# Designing a nanobody against UPF0738 protein CVD27_17185

The target is UPF0738 protein CVD27_17185 from Bacillales: MKKKIIIETAIMNDNKLIFETDDSIKGLMPREQILVDSDNSAFVYLMEDQDDYTYIVLPENLWSYLKAALDQKLPVLIKTNLEQIELINFHDELEYVLSNIKGNSNYGDEFVSKVEGFFLSV

The starting binder is a nanobody (VHH): QVQLVESGGGLVQPGGSLRLSCAASGFTFSDYDMIWVRQAPGKGPEWIAYISINFKVFRDDSTKGRFTISRDNAKNTLYLQMTSLKPEDTALYYCARGPPGEINPQYRGPGTQVTVSS

Here is the predicted structure of the unmutated complex.
Amino acid sequence: MKKKIIIETAIMNDNKLIFETDDSIKGLMPREQILVDSDNSAFVYLMEDQDDYTYIVLPENLWSYLKAALDQKLPVLIKTNLEQIELINFHDELEYVLSNIKGNSNYGDEFVSKVEGFFLSV
Amino acid sequence: QVQLVESGGGLVQPGGSLRLSCAASGFTFSDYDMIWVRQAPGKGPEWIAYISINFKVFRDDSTKGRFTISRDNAKNTLYLQMTSLKPEDTALYYCARGPPGEINPQYRGPGTQVTVSS
């Protein structure tokens, strides 16, 4: 069964973007892949342990932070009170997903407009 | 019109193998990521395996490497090779499509029944 960690809080400090969570991230390894949840206006970064995937869910309220991290080329991490893990390849995967969404109504017109407004505006 | 039609299900003994197929028509098959999903009686849908337009694969660890997804874009066909089948694999298996990276399938087929019993 897949575990979801919904990120509600992000911090920009020391030239890093940090997602904070109270959920355990012990033993998780970054899988270096971002998926799209167009129904809930979220991006999903995949992590895994030997048994299961864990979805790191990045809802729309975080997208301004994601845009800032892309523009400033900041490392992206997930952190608990016990540890932190860098989300490897985050920028390349986010850029790839954004390029797939741009102008592509297969994701739904409303979702595409939101993404273009947050990430791809001139 | 978009159609996805599954085949290859049936009754099989534990430890057996099946190859499921999903024939696609009415859209450009190579433009979509494809997913196999199963639904056992009284259970919610459970995705099994995913293959991207670039042939990147990931699969649910509940099958423990026993299931292999593949696609043949020239034949507009998605496959699921199932091995070492167990009674808990008994379910309706269906394919679904989405644009690249999308976890919410847009269209699905009616499914093919797989029953594993001795």
């Amino acid at each position: 069964m897949k575990k979801k960690i919904i990120i509600e809080t992000a911090i920009m400090n020391d030239n890093k973007l940090i997602f904070e969570t109270d959920d355990s991230i012990k033993g998780l390894m970054p899988r270096e892949q971002i998926l799209v949840d167009s129904d809930n206006s979220a991006f999903v970064y995949l992590m895994e342990d030997q048994d299961d995937y864990t979805y790191i869910v990045l809802p729309e309220n975080l997208w301004s932070y994601l845009k800032a991290a892309l523009d400033q080329k900041l490392p992206v991490l997930i952190k608990t009170n016990l540890e932190q893990i860098e989300l490897i390849n985050f920028h390349d995967e986010l850029e790839y997903v954004l390029s797939n969404i741009k102008g592509n109504s297969n994701y739904g017109d409303e979702f595409v407009s939101k993404v273009e407004g947050f990430f791809l505006s001139v | 019109q978009v159609q996805l039609v599954e085949s290859g299900g049936g009754l099989v003994q534990p430890g057996g193998s099946l190859r499921l197929s999903c024939a696609a028509s009415g859209f450009t098959f190579s433009d979509y990521d494809m997913i196999w999903v199963r639904q056992a009686p009284g259970k919610g849908p459970e995705w099994i395996a995913y293959i991207s337009i670039n042939f990147k694969v990931f699969r649910d660890d509940s099958t423990k490497g026993r299931f292999t997804i593949s696609r043949d874009n020239a034949k507009n066909t998605l496959y699921l090779q199932m091995t070492s089948l167990k009674p808990e694999d008994t379910a309706l298996y269906y394919c679904a499509r989405g644009p690249p990276g999308e976890i919410n399938p847009q269209y699905r087929g009616p499914g093919t029944q797989v029953t594993v019993s001795s």

Residues are numbered sequentially along each chain, not by an antibody scheme. All structures are predictions, and every effect on binding is computed from their interfaces rather than measured.

The site centers on the target strand from Leu35 to Asp37 and the following loop residues, Ser38 and Asp39. In the nanobody's third binding loop, CDR3, Gly101 and Ile103 form backbone hydrogen bonds with target Val36. Around this strand, the target presents a helical surface (Glu93, Tyr96, Asn100, Asn106 and Tyr107), a hydrophobic patch including Leu46 and Tyr53, and a loop from Arg31 to Gln33. The binder's framework also takes part, with Trp47 and Asp60 meeting target Lys2.

Each variant is built on, and compared with, the best design so far.

1. The mutation p.Glu102Asp, in CDR3, is predicted to destabilize the complex. Binder Glu102 hydrogen-bonds to the side chain and backbone of target Ser38, despite lying near the like charge of Asp37. Aspartate keeps those bonds and rests against target Val36 and Tyr107. Its shorter reach may compromise the geometry, but the contacts show no clear cause. Glutamate stays.

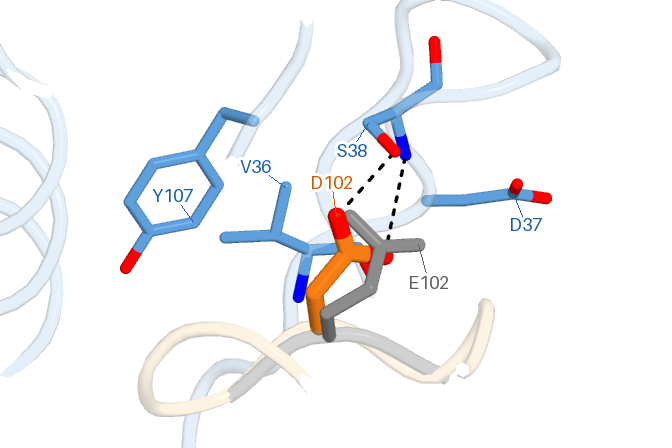
The p.Glu102Asp mutation beside target Val36, Asp37, Ser38 and Tyr107, with the old side chain gray, the new one orange and target residues blue. Dashes in these pictures mark polar contacts in a single prediction; the discussion ignores those that don't recur across predictions.

2. With p.Asn104Val, also in CDR3, the modelled interaction gets much weaker. The asparagine hydrogen-bonds to target Asp37 and lies against Asp39, whereas the valine variant cannot be placed reliably. A nonpolar side chain has no hydrogen bond to offer, which probably makes it a poor neighbor for this acidic stretch.

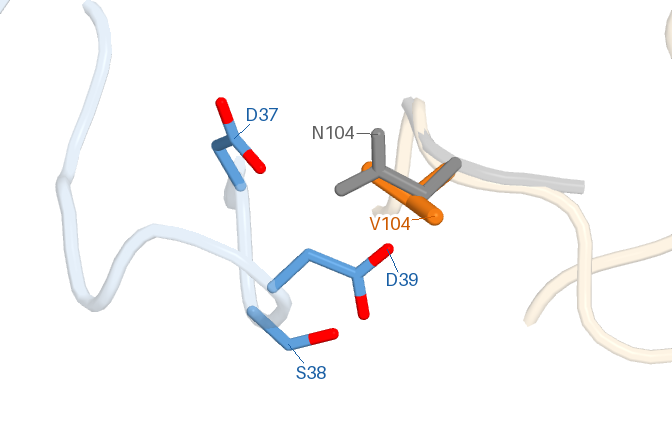
The p.Asn104Val mutation with target Asp37, Ser38 and Asp39.

3. In CDR1, p.Tyr32Leu leaves the modelled interaction about the same. Tyrosine packs against target Asn106 and hydrogen-bonds to it, while leucine only grazes it. Elsewhere, binder Lys56 gains a salt bridge to target Glu93, and binder Pro100 meets target Asn100. These gains may offset the loss. The mutation is not carried forward.

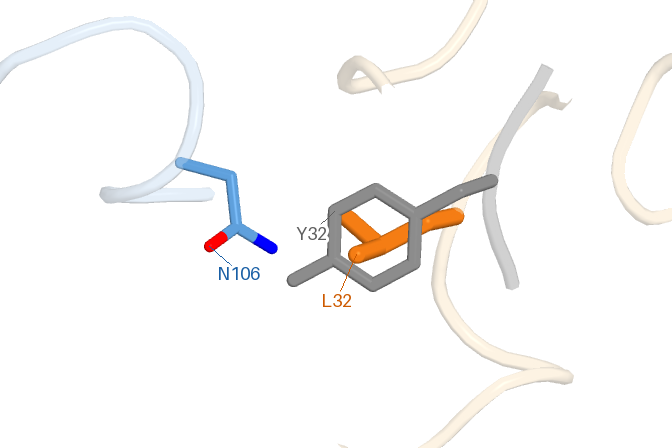
The p.Tyr32Leu mutation next to target Asn106.

4. The CDR3 mutation p.Pro99Trp is predicted to destabilize the complex severely. Proline sits against target Asn106 and Tyr107, and with tryptophan the binding arrangement becomes uncertain. The large indole may not fit, or the loop may depend on proline's restricted backbone. Proline is retained.

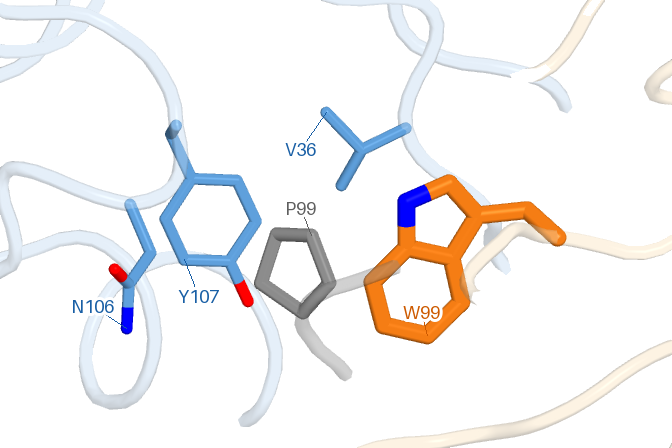
The p.Pro99Trp variant laid onto the earlier design's pose, with target Val36, Asn106 and Tyr107.

5. With p.Phe58Leu, in CDR2, the modelled interaction gets stronger. Phenylalanine contacts target Leu35 and Tyr53; leucine keeps Tyr53 and exchanges Leu35 for Leu46. Binder Lys56 also no longer sits near the like charge of target Arg31. A smaller aliphatic side chain plausibly settles into this patch more easily than a flat ring. This becomes the best design so far.

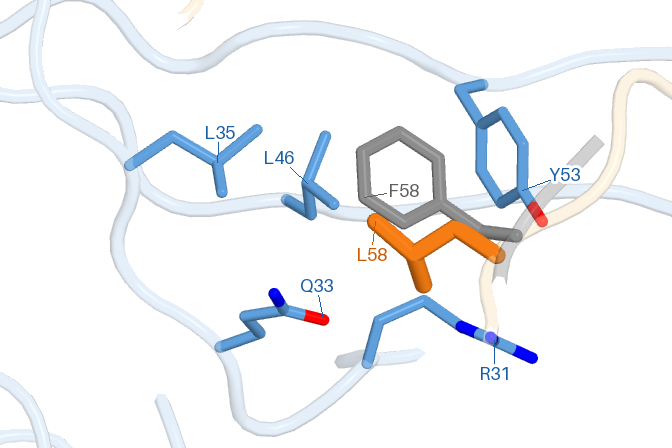
The p.Phe58Leu mutation among target Arg31, Gln33, Leu35, Leu46 and Tyr53.

6. The CDR2 pair p.Lys56Arg + p.Leu58Phe is predicted to destabilize the complex. In the best design so far, Lys56 forms a salt bridge with target Glu93, and arginine preserves it. Phenylalanine adds target Leu35 to the contacts with Leu46 and Tyr53. Because it undoes variant 5, the ring is the likelier cause, although arginine's effect is not isolated. The pair is dropped.

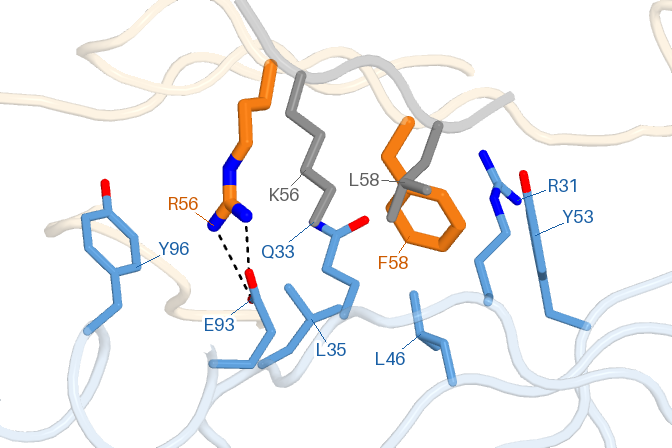
The p.Lys56Arg + p.Leu58Phe pair with target residues including Leu35, Leu46, Tyr53 and Glu93.

7. Combining p.Arg59Val + p.Glu102Val, in CDR2 and CDR3, makes the modelled interaction far weaker. Beforehand, binder Arg59 hydrogen-bonds through its backbone to target Tyr53, and Glu102 holds target Ser38. The variant has no dependable docking geometry. Valine cannot reproduce glutamate's side-chain bonds, which is a plausible cost, but either mutation could be responsible.

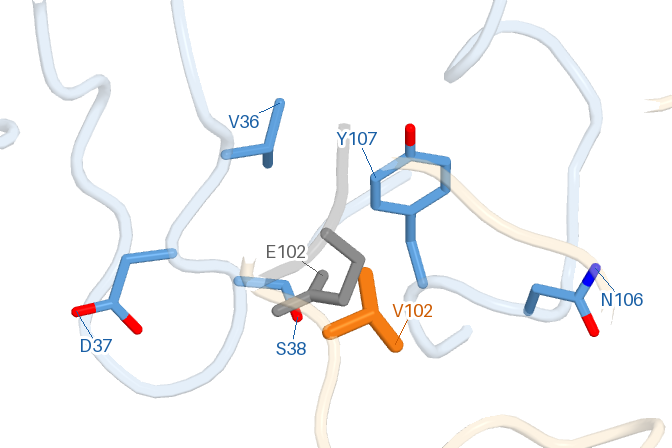
The p.Glu102Val mutation with target Val36, Asp37, Ser38, Asn106 and Tyr107.

8. Made on the Leu58 design, p.Glu102Asp is again predicted to destabilize the complex. As before, aspartate retains the bonds to target Ser38 and adds packing against Val36 and Tyr107. Since the two acids carry the same charge, the repeated result suggests that side-chain length matters here.

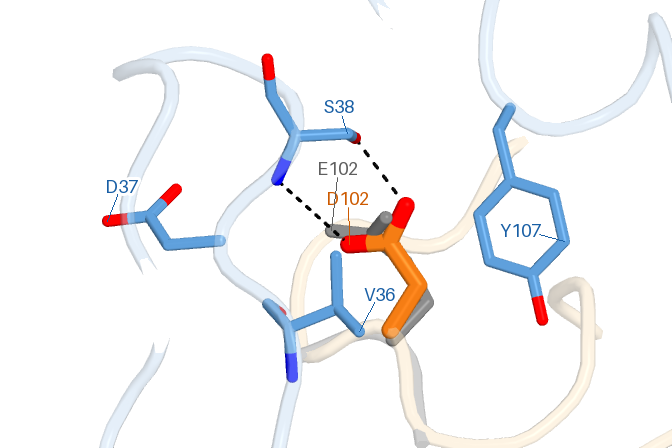
The p.Glu102Asp mutation near target Val36, Asp37, Ser38 and Tyr107.

9. With p.Arg59Lys + p.Glu102Ile, the modelled interaction gets much weaker. The predicted arrangement is too uncertain to show what becomes of the bonds to target Tyr53 and Ser38. Unlike variant 7, this one keeps a positive charge at binder position 59, so suspicion falls on the nonpolar residue at 102. Both variants remove Arg59, however, so this remains an inference.

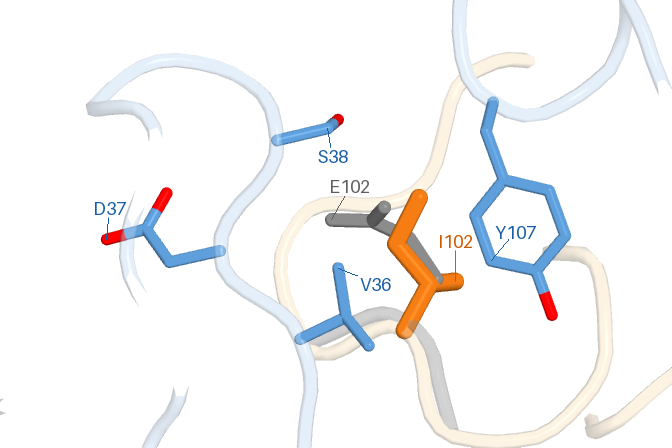
The p.Glu102Ile mutation with target Val36, Asp37, Ser38 and Tyr107.

10. The pair p.Lys56Arg + p.Gln106Asn, in CDR2 and CDR3, is predicted to stabilize the complex. Arg56 maintains the salt bridge to target Glu93 and also lies against Gln33. At binder position 106, glutamine's hydrogen bond to the backbone of target Asn106 gives way to a glancing contact, while binder Glu102 gains packing against target Ser38. Arginine's broad charged group may help, but neither mutation can be credited alone. Both are carried forward.

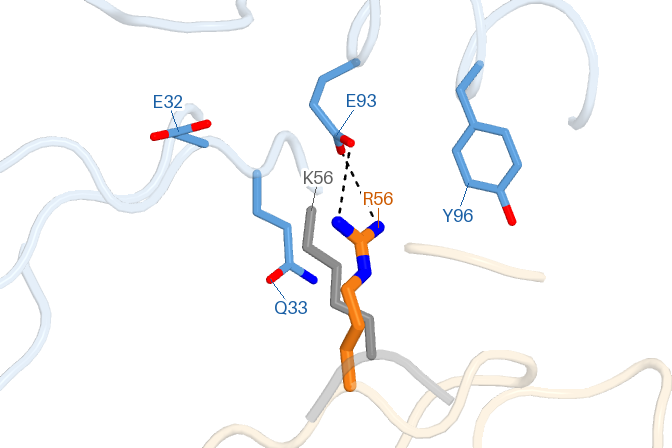
The p.Lys56Arg mutation with target Glu32, Gln33, Glu93 and Tyr96.

11. Introducing p.Leu58Phe + p.Pro105Ile greatly weakens the modelled interaction. Binder Leu58 now touches target Arg31, Leu46 and Tyr53. Phenylalanine loses Arg31, and binder Glu102 loses its packing against target Ser38. Neither residue at CDR3 position 105 contacts the target consistently, so any effect there is probably indirect, perhaps through loop shape. Neither mutation is kept.

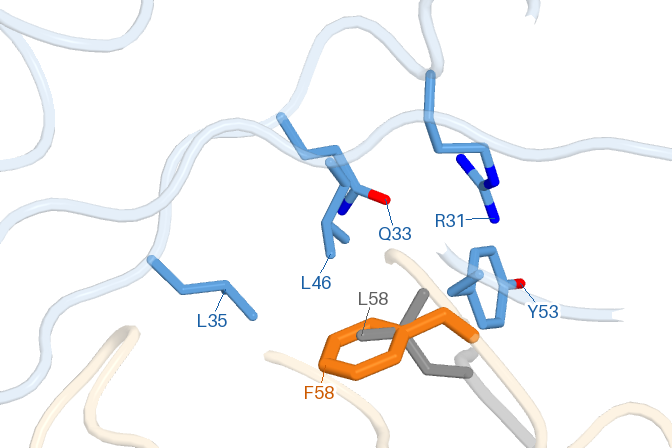
The p.Leu58Phe mutation with target Arg31, Gln33, Leu35, Leu46 and Tyr53.

12. In CDR2, p.Asn54Arg is predicted to stabilize the complex. Asparagine hydrogen-bonds to target Tyr96; arginine instead lies against that tyrosine and forms a salt bridge with Glu93. Binder Arg56 also gains a hydrogen bond to the backbone of target Glu32. A long cationic side chain seems well matched to a helical surface where an aromatic ring neighbors an acid. This is now the best design so far.

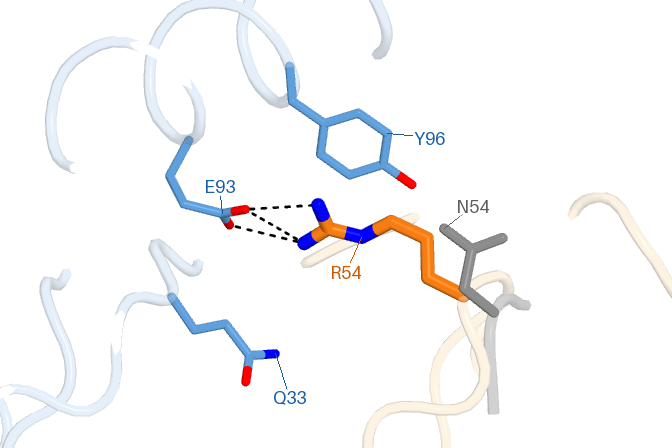
The p.Asn54Arg mutation with target Gln33, Glu93 and Tyr96.

13. With p.Pro100Tyr, in CDR3, the modelled interaction gets weaker. Tyrosine preserves proline's contact with target Asn100 and its backbone bond to Tyr107, while adding a hydrogen bond to Glu93 and packing against Tyr96 and Val97. Binder Asp61, in the framework, loses contact with target Asp51. The local gains do not explain the result; losing proline's rigidity may outweigh them.

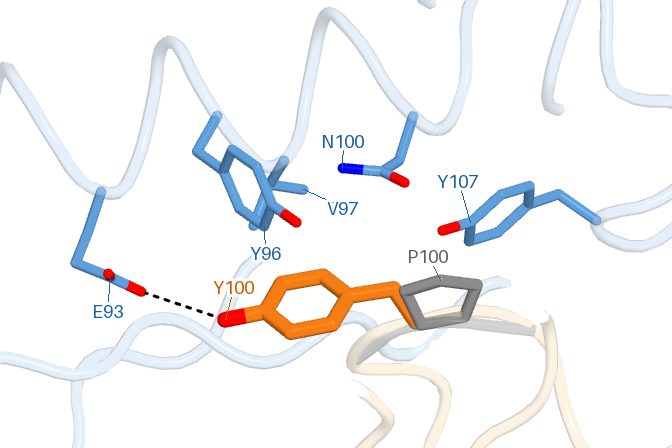
The p.Pro100Tyr mutation with target Glu93, Tyr96, Val97, Asn100 and Tyr107.

14. On its own, p.Leu58Phe is predicted to destabilize the complex. The ring reaches target Gln33 and Leu35 as well as leucine's partners. However, binder Arg56 loses its links to target Glu93 and Glu32, bonding instead to the backbone of Arg31, close to that residue's positive charge. The contact between binder Asp61 and target Asp51 also disappears. In this setting, extra bulk appears to cost neighboring interactions, and leucine stays.

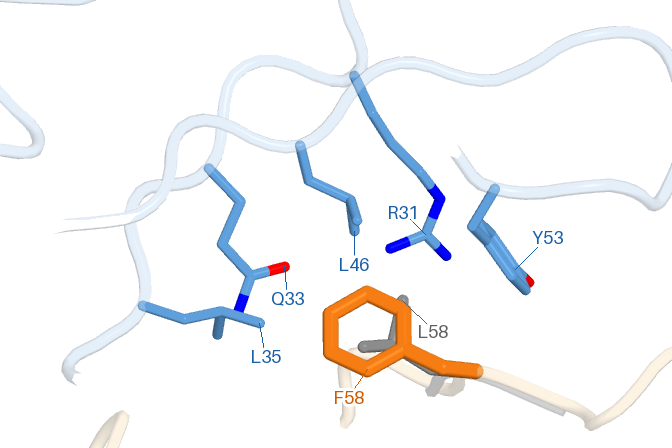
The p.Leu58Phe mutation among target Arg31, Gln33, Leu35, Leu46 and Tyr53.

15. For p.Leu58Phe + p.Asn106Thr, the modelled interaction is far weaker. Phenylalanine trades target Arg31 for Leu35. Binder Asn106 hydrogen-bonds to target Asn106 in the best design so far, but threonine makes no lasting contact. The setback is larger than with phenylalanine alone, suggesting that losing the amide adds a cost.

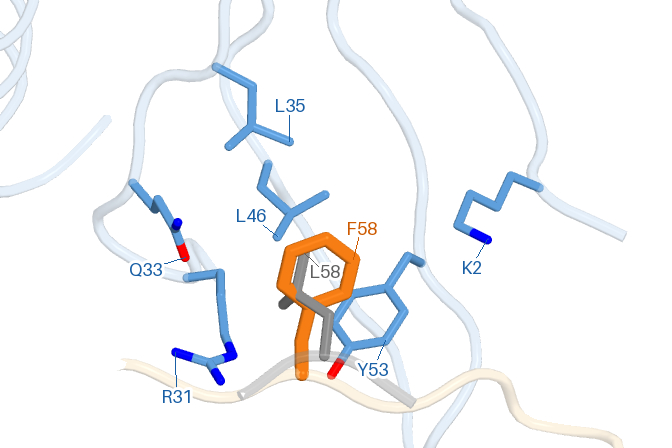
The p.Leu58Phe mutation with target Lys2, Arg31, Gln33, Leu35, Leu46 and Tyr53.

16. The mutation p.Arg54Met is predicted to destabilize the complex. Methionine gives up the salt bridge to target Glu93 and scarcely reaches Tyr96. The hydrogen bonds from binder Arg56 to target Glu32 and between the Asn106 residues of the two chains are also lost. Methionine is long but uncharged, which supports a role for arginine's charged tip.

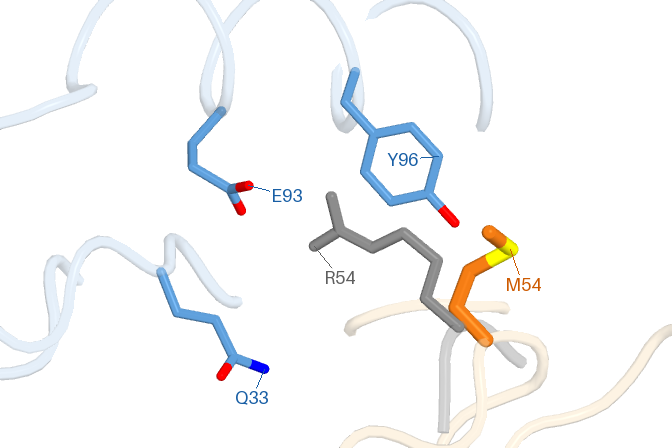
The p.Arg54Met mutation with target Gln33, Glu93 and Tyr96.

17. With p.Val57Ile, in CDR2, the predicted stability of the complex is essentially unchanged. Both residues bond to target Arg31 through their own backbone, which probably explains why a slightly larger side chain matters little. Binder Asp61 loses contact with target Asp51 without evident cost. Valine is kept.

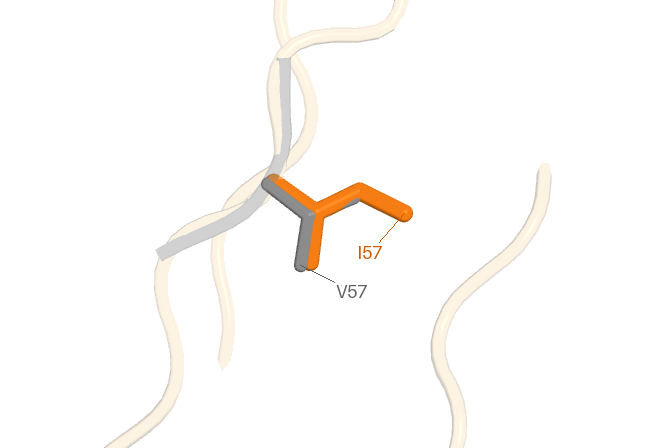
The p.Val57Ile mutation, with no target residue close enough to be drawn.

18. The mutation p.Leu58Arg makes the modelled interaction weaker. Arginine still lies against target Leu46 and Tyr53 but no longer against Arg31. A positive charge is probably unwelcome on a hydrophobic patch bordered by a target arginine, and leucine remains.

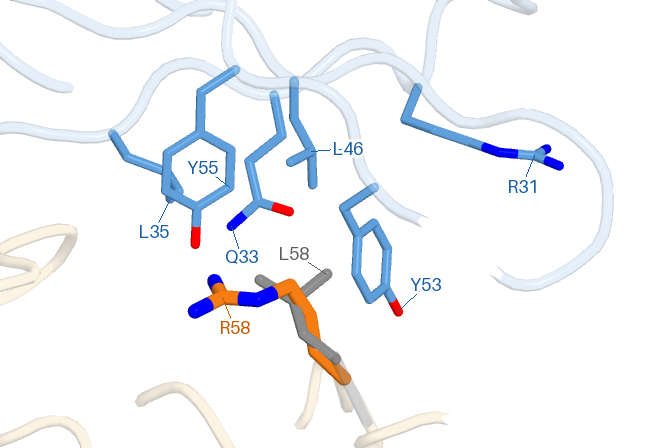
The p.Leu58Arg mutation with target Arg31, Gln33, Leu35, Leu46, Tyr53 and Tyr55.

The best design overall is variant 12: QVQLVESGGGLVQPGGSLRLSCAASGFTFSDYDMIWVRQAPGKGPEWIAYISIRFRVLRDDSTKGRFTISRDNAKNTLYLQMTSLKPEDTALYYCARGPPGEINPNYRGPGTQVTVSS

It carries p.Asn54Arg + p.Lys56Arg + p.Phe58Leu + p.Gln106Asn. Its modelled interaction is much stronger than that of the starting nanobody, and its interface is predicted with confidence.

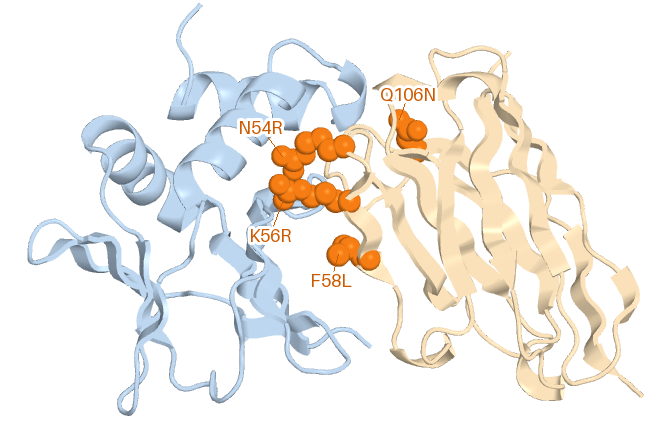
The whole final complex, with the target pale blue, the binder pale orange and the side chains that differ from the start as orange spheres.

Against this target, the predictions favor a CDR2 that combines positive charge with modest hydrophobic bulk. Arginines at binder positions 54 and 56 engage target Glu93, with Arg54 also resting on Tyr96. Leucine at 58 suits the target's Leu46 and Tyr53 patch better than phenylalanine or arginine, while position 57 acts through its backbone and accepts valine or isoleucine. Outside this loop, binder Tyr32 meets target Asn106 but tolerates leucine, and the framework contacts with target Lys2 persist untested.

In CDR3, the predictions favor keeping Pro99 and Pro100 beside the backbone pairing of Gly101 and Ile103 with target Val36. They also favor polar partners for the target's polar residues: glutamate at 102 for Ser38, asparagine at 104 for Asp37, and probably an amide at 106 for Asn106. They argue against large aromatics at 99 or 100, a shorter acid at 102 and valine at 104. Less certainly, because the evidence comes from paired mutations, they also disfavor nonpolar residues at 102 and the replacement of binder Arg59 or Pro105.